Mutating an antibody Fv against TraR

The target is the conjugal transfer protein TraR from Gammaproteobacteria: MNEQLKQQLHLQLQQMLESLLAQIAAQTSDVQVVELDQSRLGRLSRIDALQGQQMELETARRKQHQLQVIEGALLRINSDEYGSCFVCGEDIDLNRLMFDPTVTRCINCS

The starting Fv, numbered sequentially along its heavy (H:) and light (L:) chains, is: VH: QVQLVQSGAEVKKPGSSVKVSCKASGYNIEVSPIHWVRQAPGQGLEWMGWIDPFQGDTQYNEKFKGRVTITADKSTSTAYMELSSLRSEDTAVYYCARIHRGLMYWGQGTTVTVSS VL: DIQMTQSPSSLSASVGDRVTITCKASQNINNLLAWYQQKPGKAPKSLISSASTLRSGVPSRFSGSGSGTDFTLTISSLQPEDFATYFCQQLVSDPLTFGQGTKVEIK

Computed backbone of the complex, before any changes:
Amino acid sequence: MNEQLKQQLHLQLQQMLESLLAQIAAQTSDVQVVELDQSRLGRLSRIDALQGQQMELETARRKQHQLQVIEGALLRINSDEYGSCFVCGEDIDLNRLMFDPTVTRCINCS
Amino acid sequence: QVQLVQSGAEVKKPGSSVKVSCKASGYNIEVSPIHWVRQAPGQGLEWMGWIDPFQGDTQYNEKFKGRVTITADKSTSTAYMELSSLRSEDTAVYYCARIHRGLMYWGQGTTVTVSS
Amino acid sequence: DIQMTQSPSSLSASVGDRVTITCKASQNINNLLAWYQQKPGKAPKSLISSASTLRSGVPSRFSGSGSGTDFTLTISSLQPEDFATYFCQQLVSDPLTFGQGTKVEIK
């Protein structure tokens, strides 16, 4: 992989990280706990609030996983291991990396 | 200089467990998977499984299902392989390895002897 | 699982001989095959990746060829330090299986 392409993918990963951090910051910091307003609403409203809390917790878990995936790719791009398949060690196709710079397996090992 | 340095030889009784360590030096263990391979005396090589040390994801050879656990400690740059319910046929040299550019680069090996 | 079958399982040869070792995969592995050399009491050493790519520092008398299911390791002029066991390995899918080995002995 030439240095120019590597720099382009590095910038793409940084942009993905910044976008993800902005999404996390836009959500409430208390994603684990939602206080229900029981004085105004009935049982159906509490069920909707609990379902919303479960979706927020699942979304937070997915975003934390995404963050780890991006951080792993950033770590690798600062080394000589970026773009190598985790299974066979061959170069991952550039089109796969241009589409998703966090991929770790070539097409033959997917 | 990139090296994988393994823990020393072990003698174990049947039914016990062994945990072999593999310390990476000269590079960050988190950048690539660590594989485990064993070789019984006079026998061929047998792939046991691998770990992505950054994510913690693992894959195991079904032959060892339920008996092998592979872990990693990012802070010490060390991977571990634990094999439980040991049998005499588990007597082997156990290797850790990383794949770089389509080749495995091997640790020095850890001899595990299982005897009564 | 992909089975890797090496032949011969052992051979005897003299210094200067041309040695050929074959490796057959039970299914297509493209060129995702590696060759290793192992001396007694030592960990395997990498020789060839991607069926034919020689590792830096490996003597040019070693060469690899093949693709798909049939692969060959050749030592063009055997040297005293080449008496060892040789293994192939497929790197396509888990489990990453090895051939059973070919022991090259002095005649």

All structures and binding effects here come from a prediction model, not from laboratory experiments.

The first variant, L:L91W in CDR-L3, is far less likely to bind, by the model, than its parent, the starting Fv. The leucine rests against target C88, whereas with tryptophan the model cannot place the antibody reliably. The large indole may simply not fit. Unless a variant improves on the parent, the parent is kept.

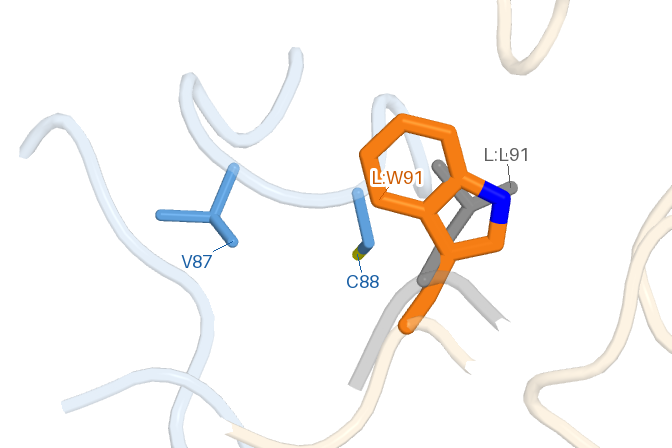
L:L91W near target V87 and C88, with the old side chain gray, the new one orange and target residues blue. The close-ups each come from a single predicted structure, whose polar contacts are dashed; some don't hold up in repeat predictions, and the text doesn't count them.

Combining H:F54L, H:I99K and L:N30T is predicted to weaken binding severely. In the parent, H:F54 of CDR-H2 lies along a target helix at Q68, E71, G72 and L75, H:I99 grazes the loop around C88, and L:N30 hydrogen-bonds to target N108. The variant yields no dependable complex, so its contacts cannot identify the cause.

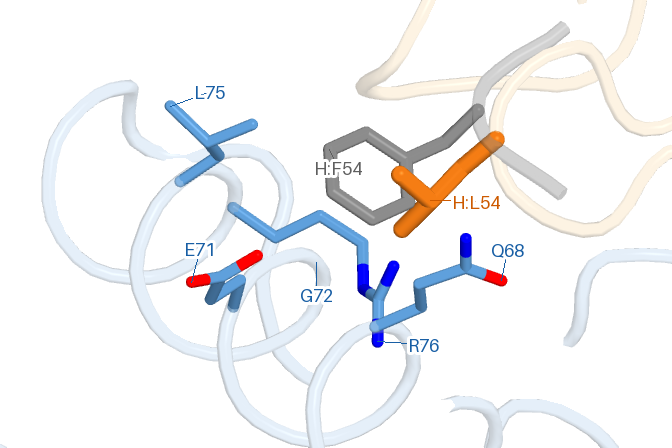
H:F54L beside target Q68, E71, G72, L75 and R76.

With H:D52Y in CDR-H2, predicted affinity is higher. Both residues contact target F86, but tyrosine also hydrogen-bonds to target R76. A ring that suits a phenylalanine neighbor, tipped with a polar group, apparently outweighs the loss of the hydrogen bond from H:Q55 to the backbone of target Q68. This variant becomes the parent.

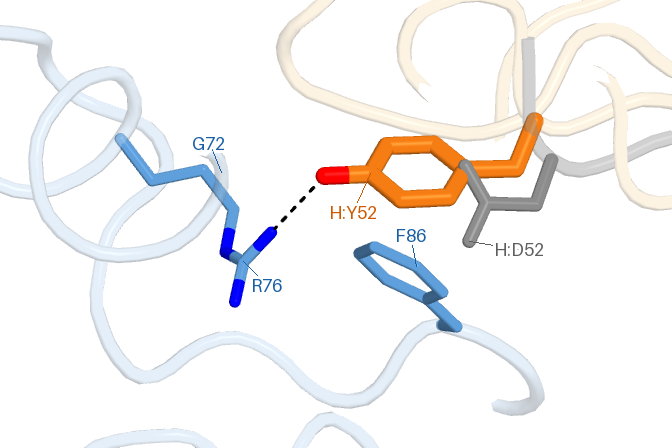
H:D52Y with target G72, R76 and F86.

The pair L:N30T and L:S50Y underperforms in silico. Threonine in CDR-L1 loses the hydrogen bond to target N108 and finds no stable replacement, while tyrosine in CDR-L2 only leans on target E90, to which serine was hydrogen-bonded. Either lost bond could explain the decline.

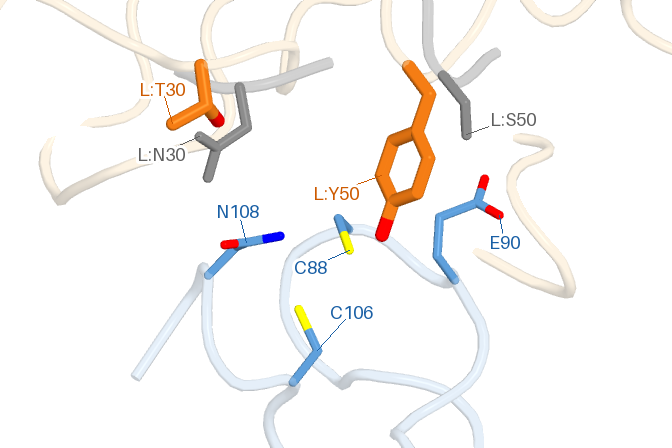
L:S50Y and L:N30T near target E90 and N108.

H:I99V in CDR-H3 is predicted to be neutral. Isoleucine only brushes target V87, C88 and G89, while valine settles against C88, and L:L32 gains contact with target N108. Similar branched hydrophobic residues seem interchangeable here, and the parent keeps isoleucine.

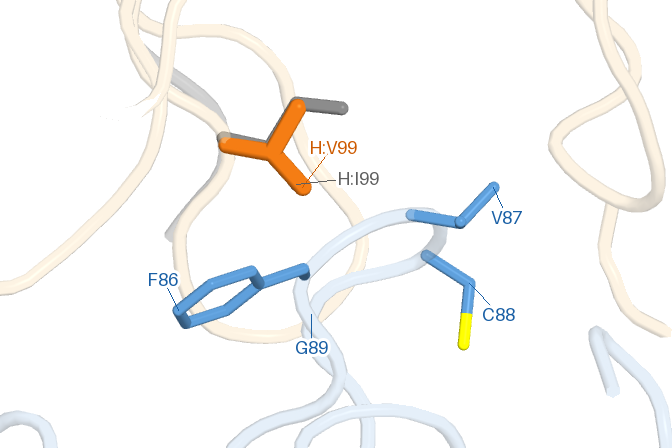
H:I99V beside target F86, V87, C88 and G89.

Together, H:E30L and H:S32R in CDR-H1 are predicted to strengthen binding. Leucine touches target L75 more lightly than glutamate did. Serine hardly reached target E81 and F86, but arginine lies against both, forms a salt bridge with E81 and hydrogen-bonds to the backbone of S84 and C85. H:Y27 also comes against E81. The contacts point to arginine, though this variant cannot separate the two mutations. Both are carried forward.

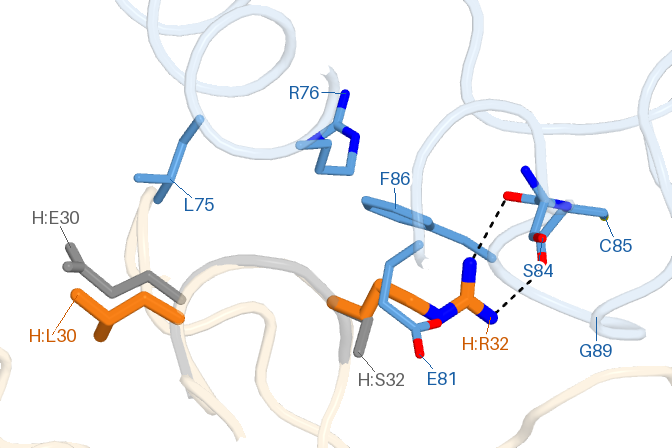
H:S32R and H:E30L with target L75, E81, S84, C85 and F86.

The combination of H:V31W, H:Q55S and L:N30Y outperforms the parent in silico. Tryptophan keeps valine's contacts with target L75 and E81, extends to R76 and S79, and hydrogen-bonds to R76 through its own backbone. H:S55 largely withdraws from target Q68, and L:Y30 trades a hydrogen bond to target N108 for surface contact. Broader coverage by the indole is a plausible source of the gain, but the credit belongs to the set, which defines the new parent.

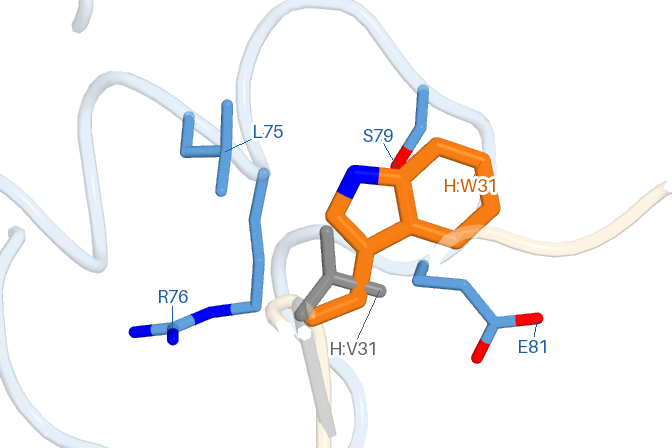
H:V31W against target L75, R76, S79 and E81.

The reversion H:R32S is predicted to be deleterious. Serine touches target F86 but loses the salt bridge to E81 and the bonds to the S84 and C85 backbone. The contacts of H:Y27 with E81 and H:I99 with C88 go too, as does the H:W31 backbone bond to R76. This single mutation shows that arginine contributes in the model, perhaps partly by steadying its neighbors.

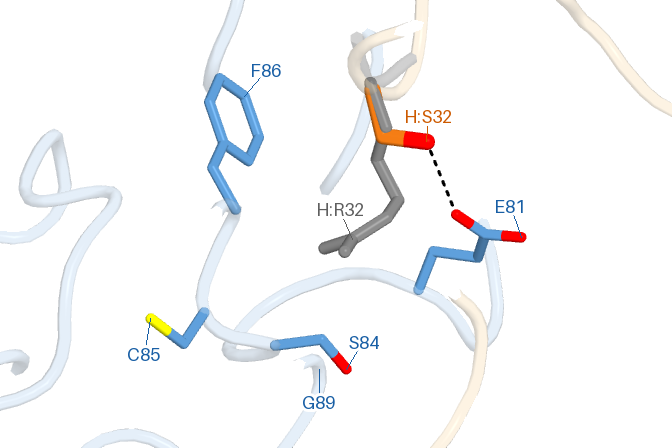
H:R32S near target E81, S84, C85 and F86.

Predicted affinity is lower with L:Y30R and L:S50G. Arginine keeps contact with target N108 and adds a hydrogen bond, but glycine has no hydroxyl to offer target E90. H:Y27 and H:I99 also lose their contacts. Both variants that replace L:S50 lose its bond and fare worse, although each carries a second mutation.

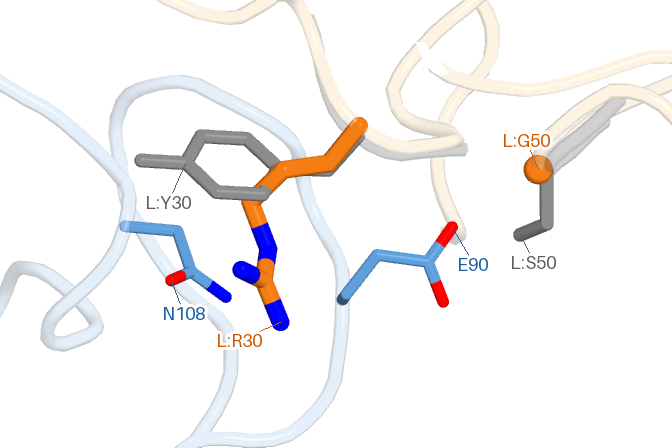
L:Y30R and L:S50G beside target N108 and E90.

H:W31S leaves the antibody much less likely to bind, by the model. Serine retains contact with target L75 and the backbone bond to R76, but gives up the indole's coverage of R76, S79 and E81. H:H100 loses its hydrogen bond to E81, and H:L30 and H:I99 lose contact. Since the backbone bond survives, the large side chain appears to be what matters.

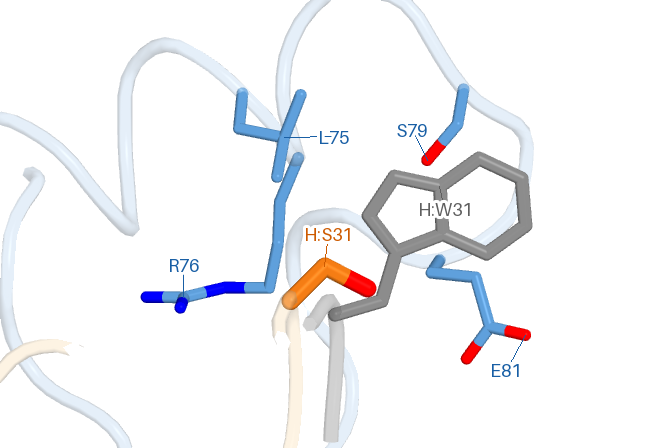
H:W31S with target L75, R76, S79 and E81.

A variant with H:L30Q, H:F54T and L:L91S underperforms badly in silico. Glutamine still meets target L75 and serine still meets C88, but threonine only skims Q68 and G72, where phenylalanine covered the helix. H:R101 loses its backbone bond to target G89, and a new bond from H:D57 to target H65 does not compensate. Target G72 has no side chain and so offers a flat surface that suits a ring, making the loss of phenylalanine a likely but unproven cause.

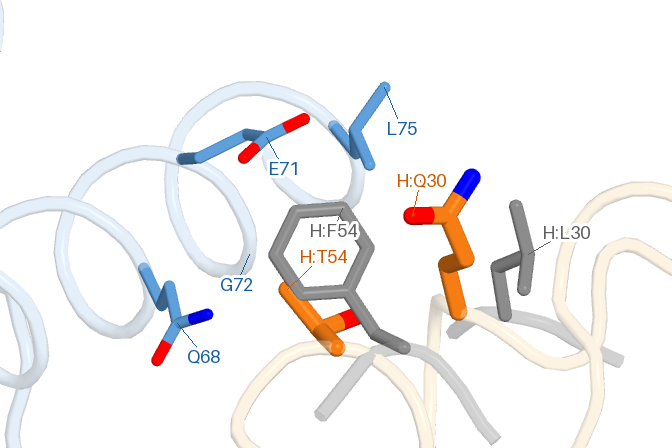
H:F54T and H:L30Q along target Q68, E71, G72 and L75.

H:L30I with L:Y30D is predicted to weaken binding greatly. Isoleucine nearly loses touch with target L75, and H:W31 no longer lies against R76. Aspartate replaces the ring's contact with target N108 by a hydrogen bond. Its charge may be unwelcome with target E90 in the vicinity, but the contacts do not fully explain so large a drop.

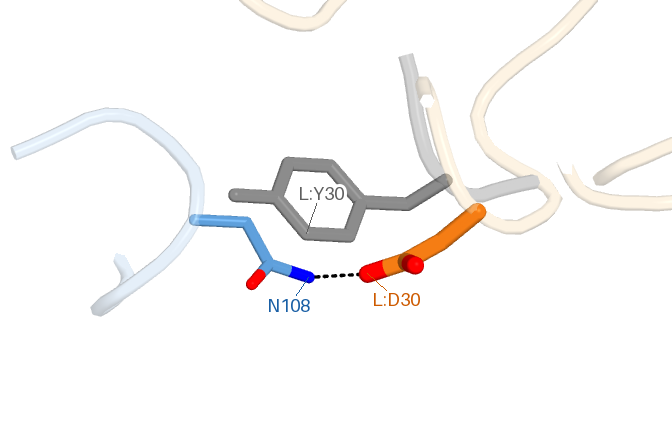
L:Y30D beside target N108.

With H:R32A, predicted affinity is lower. Like serine, alanine keeps only the contact with target F86, and the same neighboring interactions disappear. Small polar and small nonpolar residues fall short alike, suggesting that this position needs arginine's reach, charge and hydrogen-bond donors.

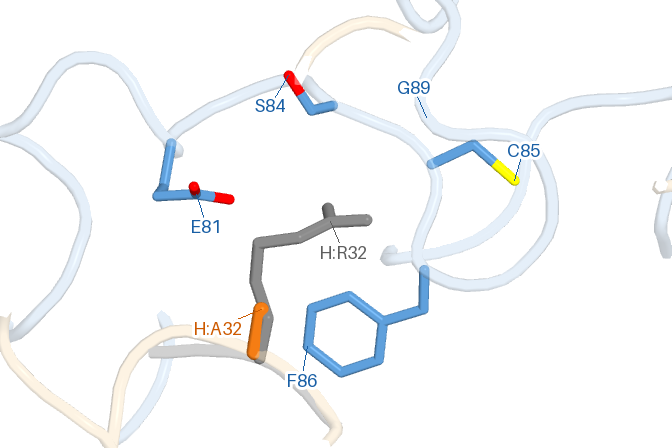
H:R32A near target E81, S84, C85 and F86.

H:R101K in CDR-H3 and L:V92Y in CDR-L3 are jointly predicted to be deleterious. Lysine preserves the backbone-to-backbone bond with target G89, and tyrosine rests on target N108, which valine only grazed. H:I99 loses contact with C88, but otherwise the contacts offer little explanation.

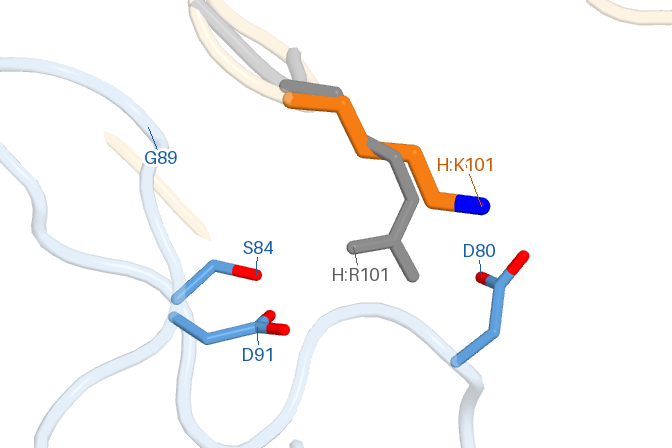
H:R101K with target D80, S84, G89 and D91.

The variant carrying H:W31E and L:S93F is far less likely to bind, by the model. Glutamate keeps target L75 and hydrogen-bonds to S79, but loses R76 and E81. Phenylalanine finds no lasting partner where serine brushed target V87. The result agrees with H:W31S in suggesting a need for the broad ring, and repulsion from E81 may add to the cost.

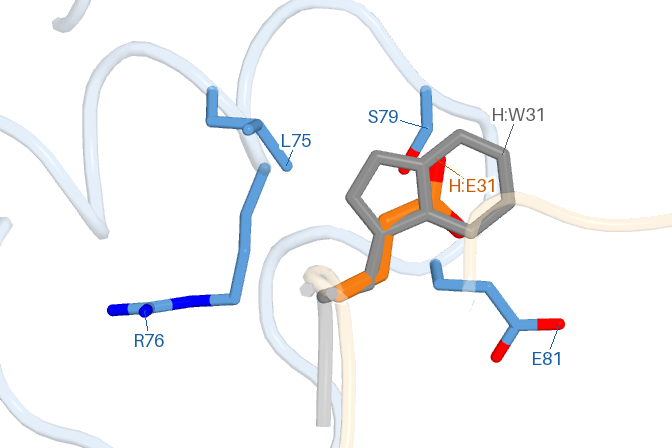
H:W31E beside target L75, R76, S79 and E81.

Restoring starting residues with H:R32S, H:Y52D and L:Y30N lowers predicted affinity sharply. Asparagine regains its hydrogen bond to target N108, but the salt bridge to E81, the bonds to the S84 and C85 backbone, and the bonds from H:Y52 and H:W31 to R76 all vanish. The drop exceeds that of H:R32S alone, so one or both tyrosines probably contribute as well.

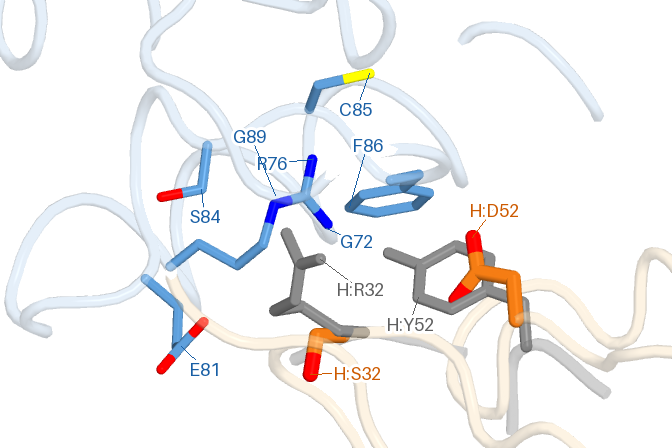
H:R32S and H:Y52D near target R76, E81, S84, C85 and F86.

H:Y27R with H:I99M is predicted to be strongly deleterious. Tyrosine in CDR-H1 lay against target E81, but arginine makes no stable contact despite its complementary charge. Methionine still meets target C88, yet H:R101 and H:G102 lose their backbone bonds to G89 and C88. New contacts from H:W50 and H:D57 do not make up for this. An unbranched residue might shift CDR-H3 where valine was tolerated, but either mutation could be responsible.

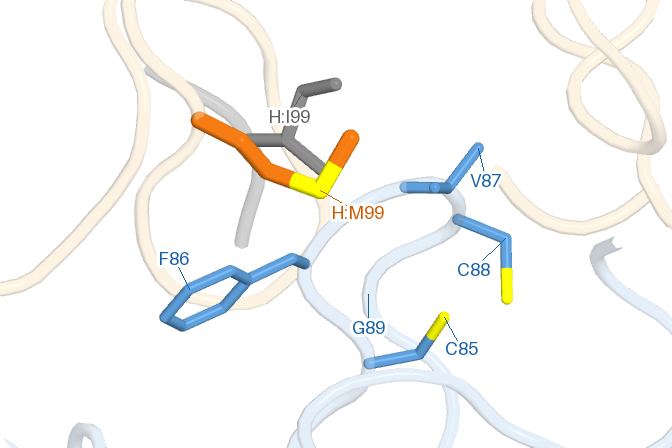
H:I99M beside target C85, F86, V87, C88 and G89.

The best design overall carries H:E30L, H:V31W, H:S32R, H:D52Y, H:Q55S and L:N30Y. It has a confidently modelled interface and far outperforms the starting Fv in silico: VH: QVQLVQSGAEVKKPGSSVKVSCKASGYNILWRPIHWVRQAPGQGLEWMGWIYPFSGDTQYNEKFKGRVTITADKSTSTAYMELSSLRSEDTAVYYCARIHRGLMYWGQGTTVTVSS VL: DIQMTQSPSSLSASVGDRVTITCKASQNIYNLLAWYQQKPGKAPKSLISSASTLRSGVPSRFSGSGSGTDFTLTISSLQPEDFATYFCQQLVSDPLTFGQGTKVEIK

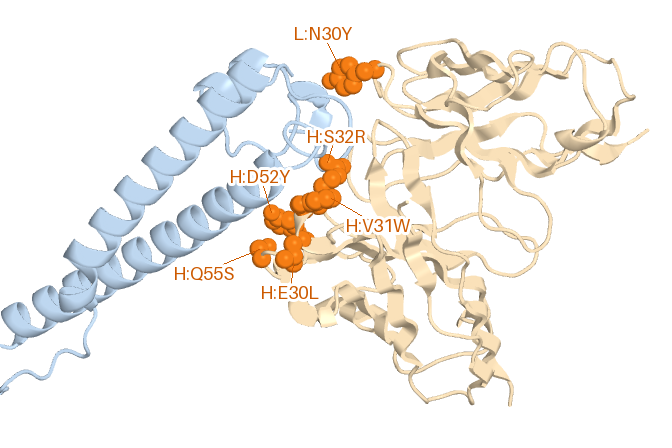
The final complex, with the target pale blue, the binder pale orange and side chains that differ from the start as orange spheres.

The predictions favor a binder that surrounds target E81 with positive and polar partners and covers the adjoining helix with aromatic rings. The clearest preferences are H:R32, long enough to reach both E81 and the loop backbone, H:W31, broad enough to span L75 to E81, and H:Y52, which links F86 and R76. H:R98 adds a salt bridge to E81, H:H100 a hydrogen bond and H:Y27 a ring contact.

With less direct evidence, the predictions also favor phenylalanine at H:54 over target G72, leucines at H:30 against L75 and at L:91 against C88, a branched hydrophobic residue at H:99, serine at L:50 for E90, and tyrosine at L:30 for N108. The backbone bonds from CDR-H3 to target C88 and G89 appear worth preserving. The model disfavors small residues at H:31 and H:32, tryptophan at L:91 and, more tentatively, acidic residues at H:31 or L:30 and trading a ring's broad contact for a lone hydrogen bond.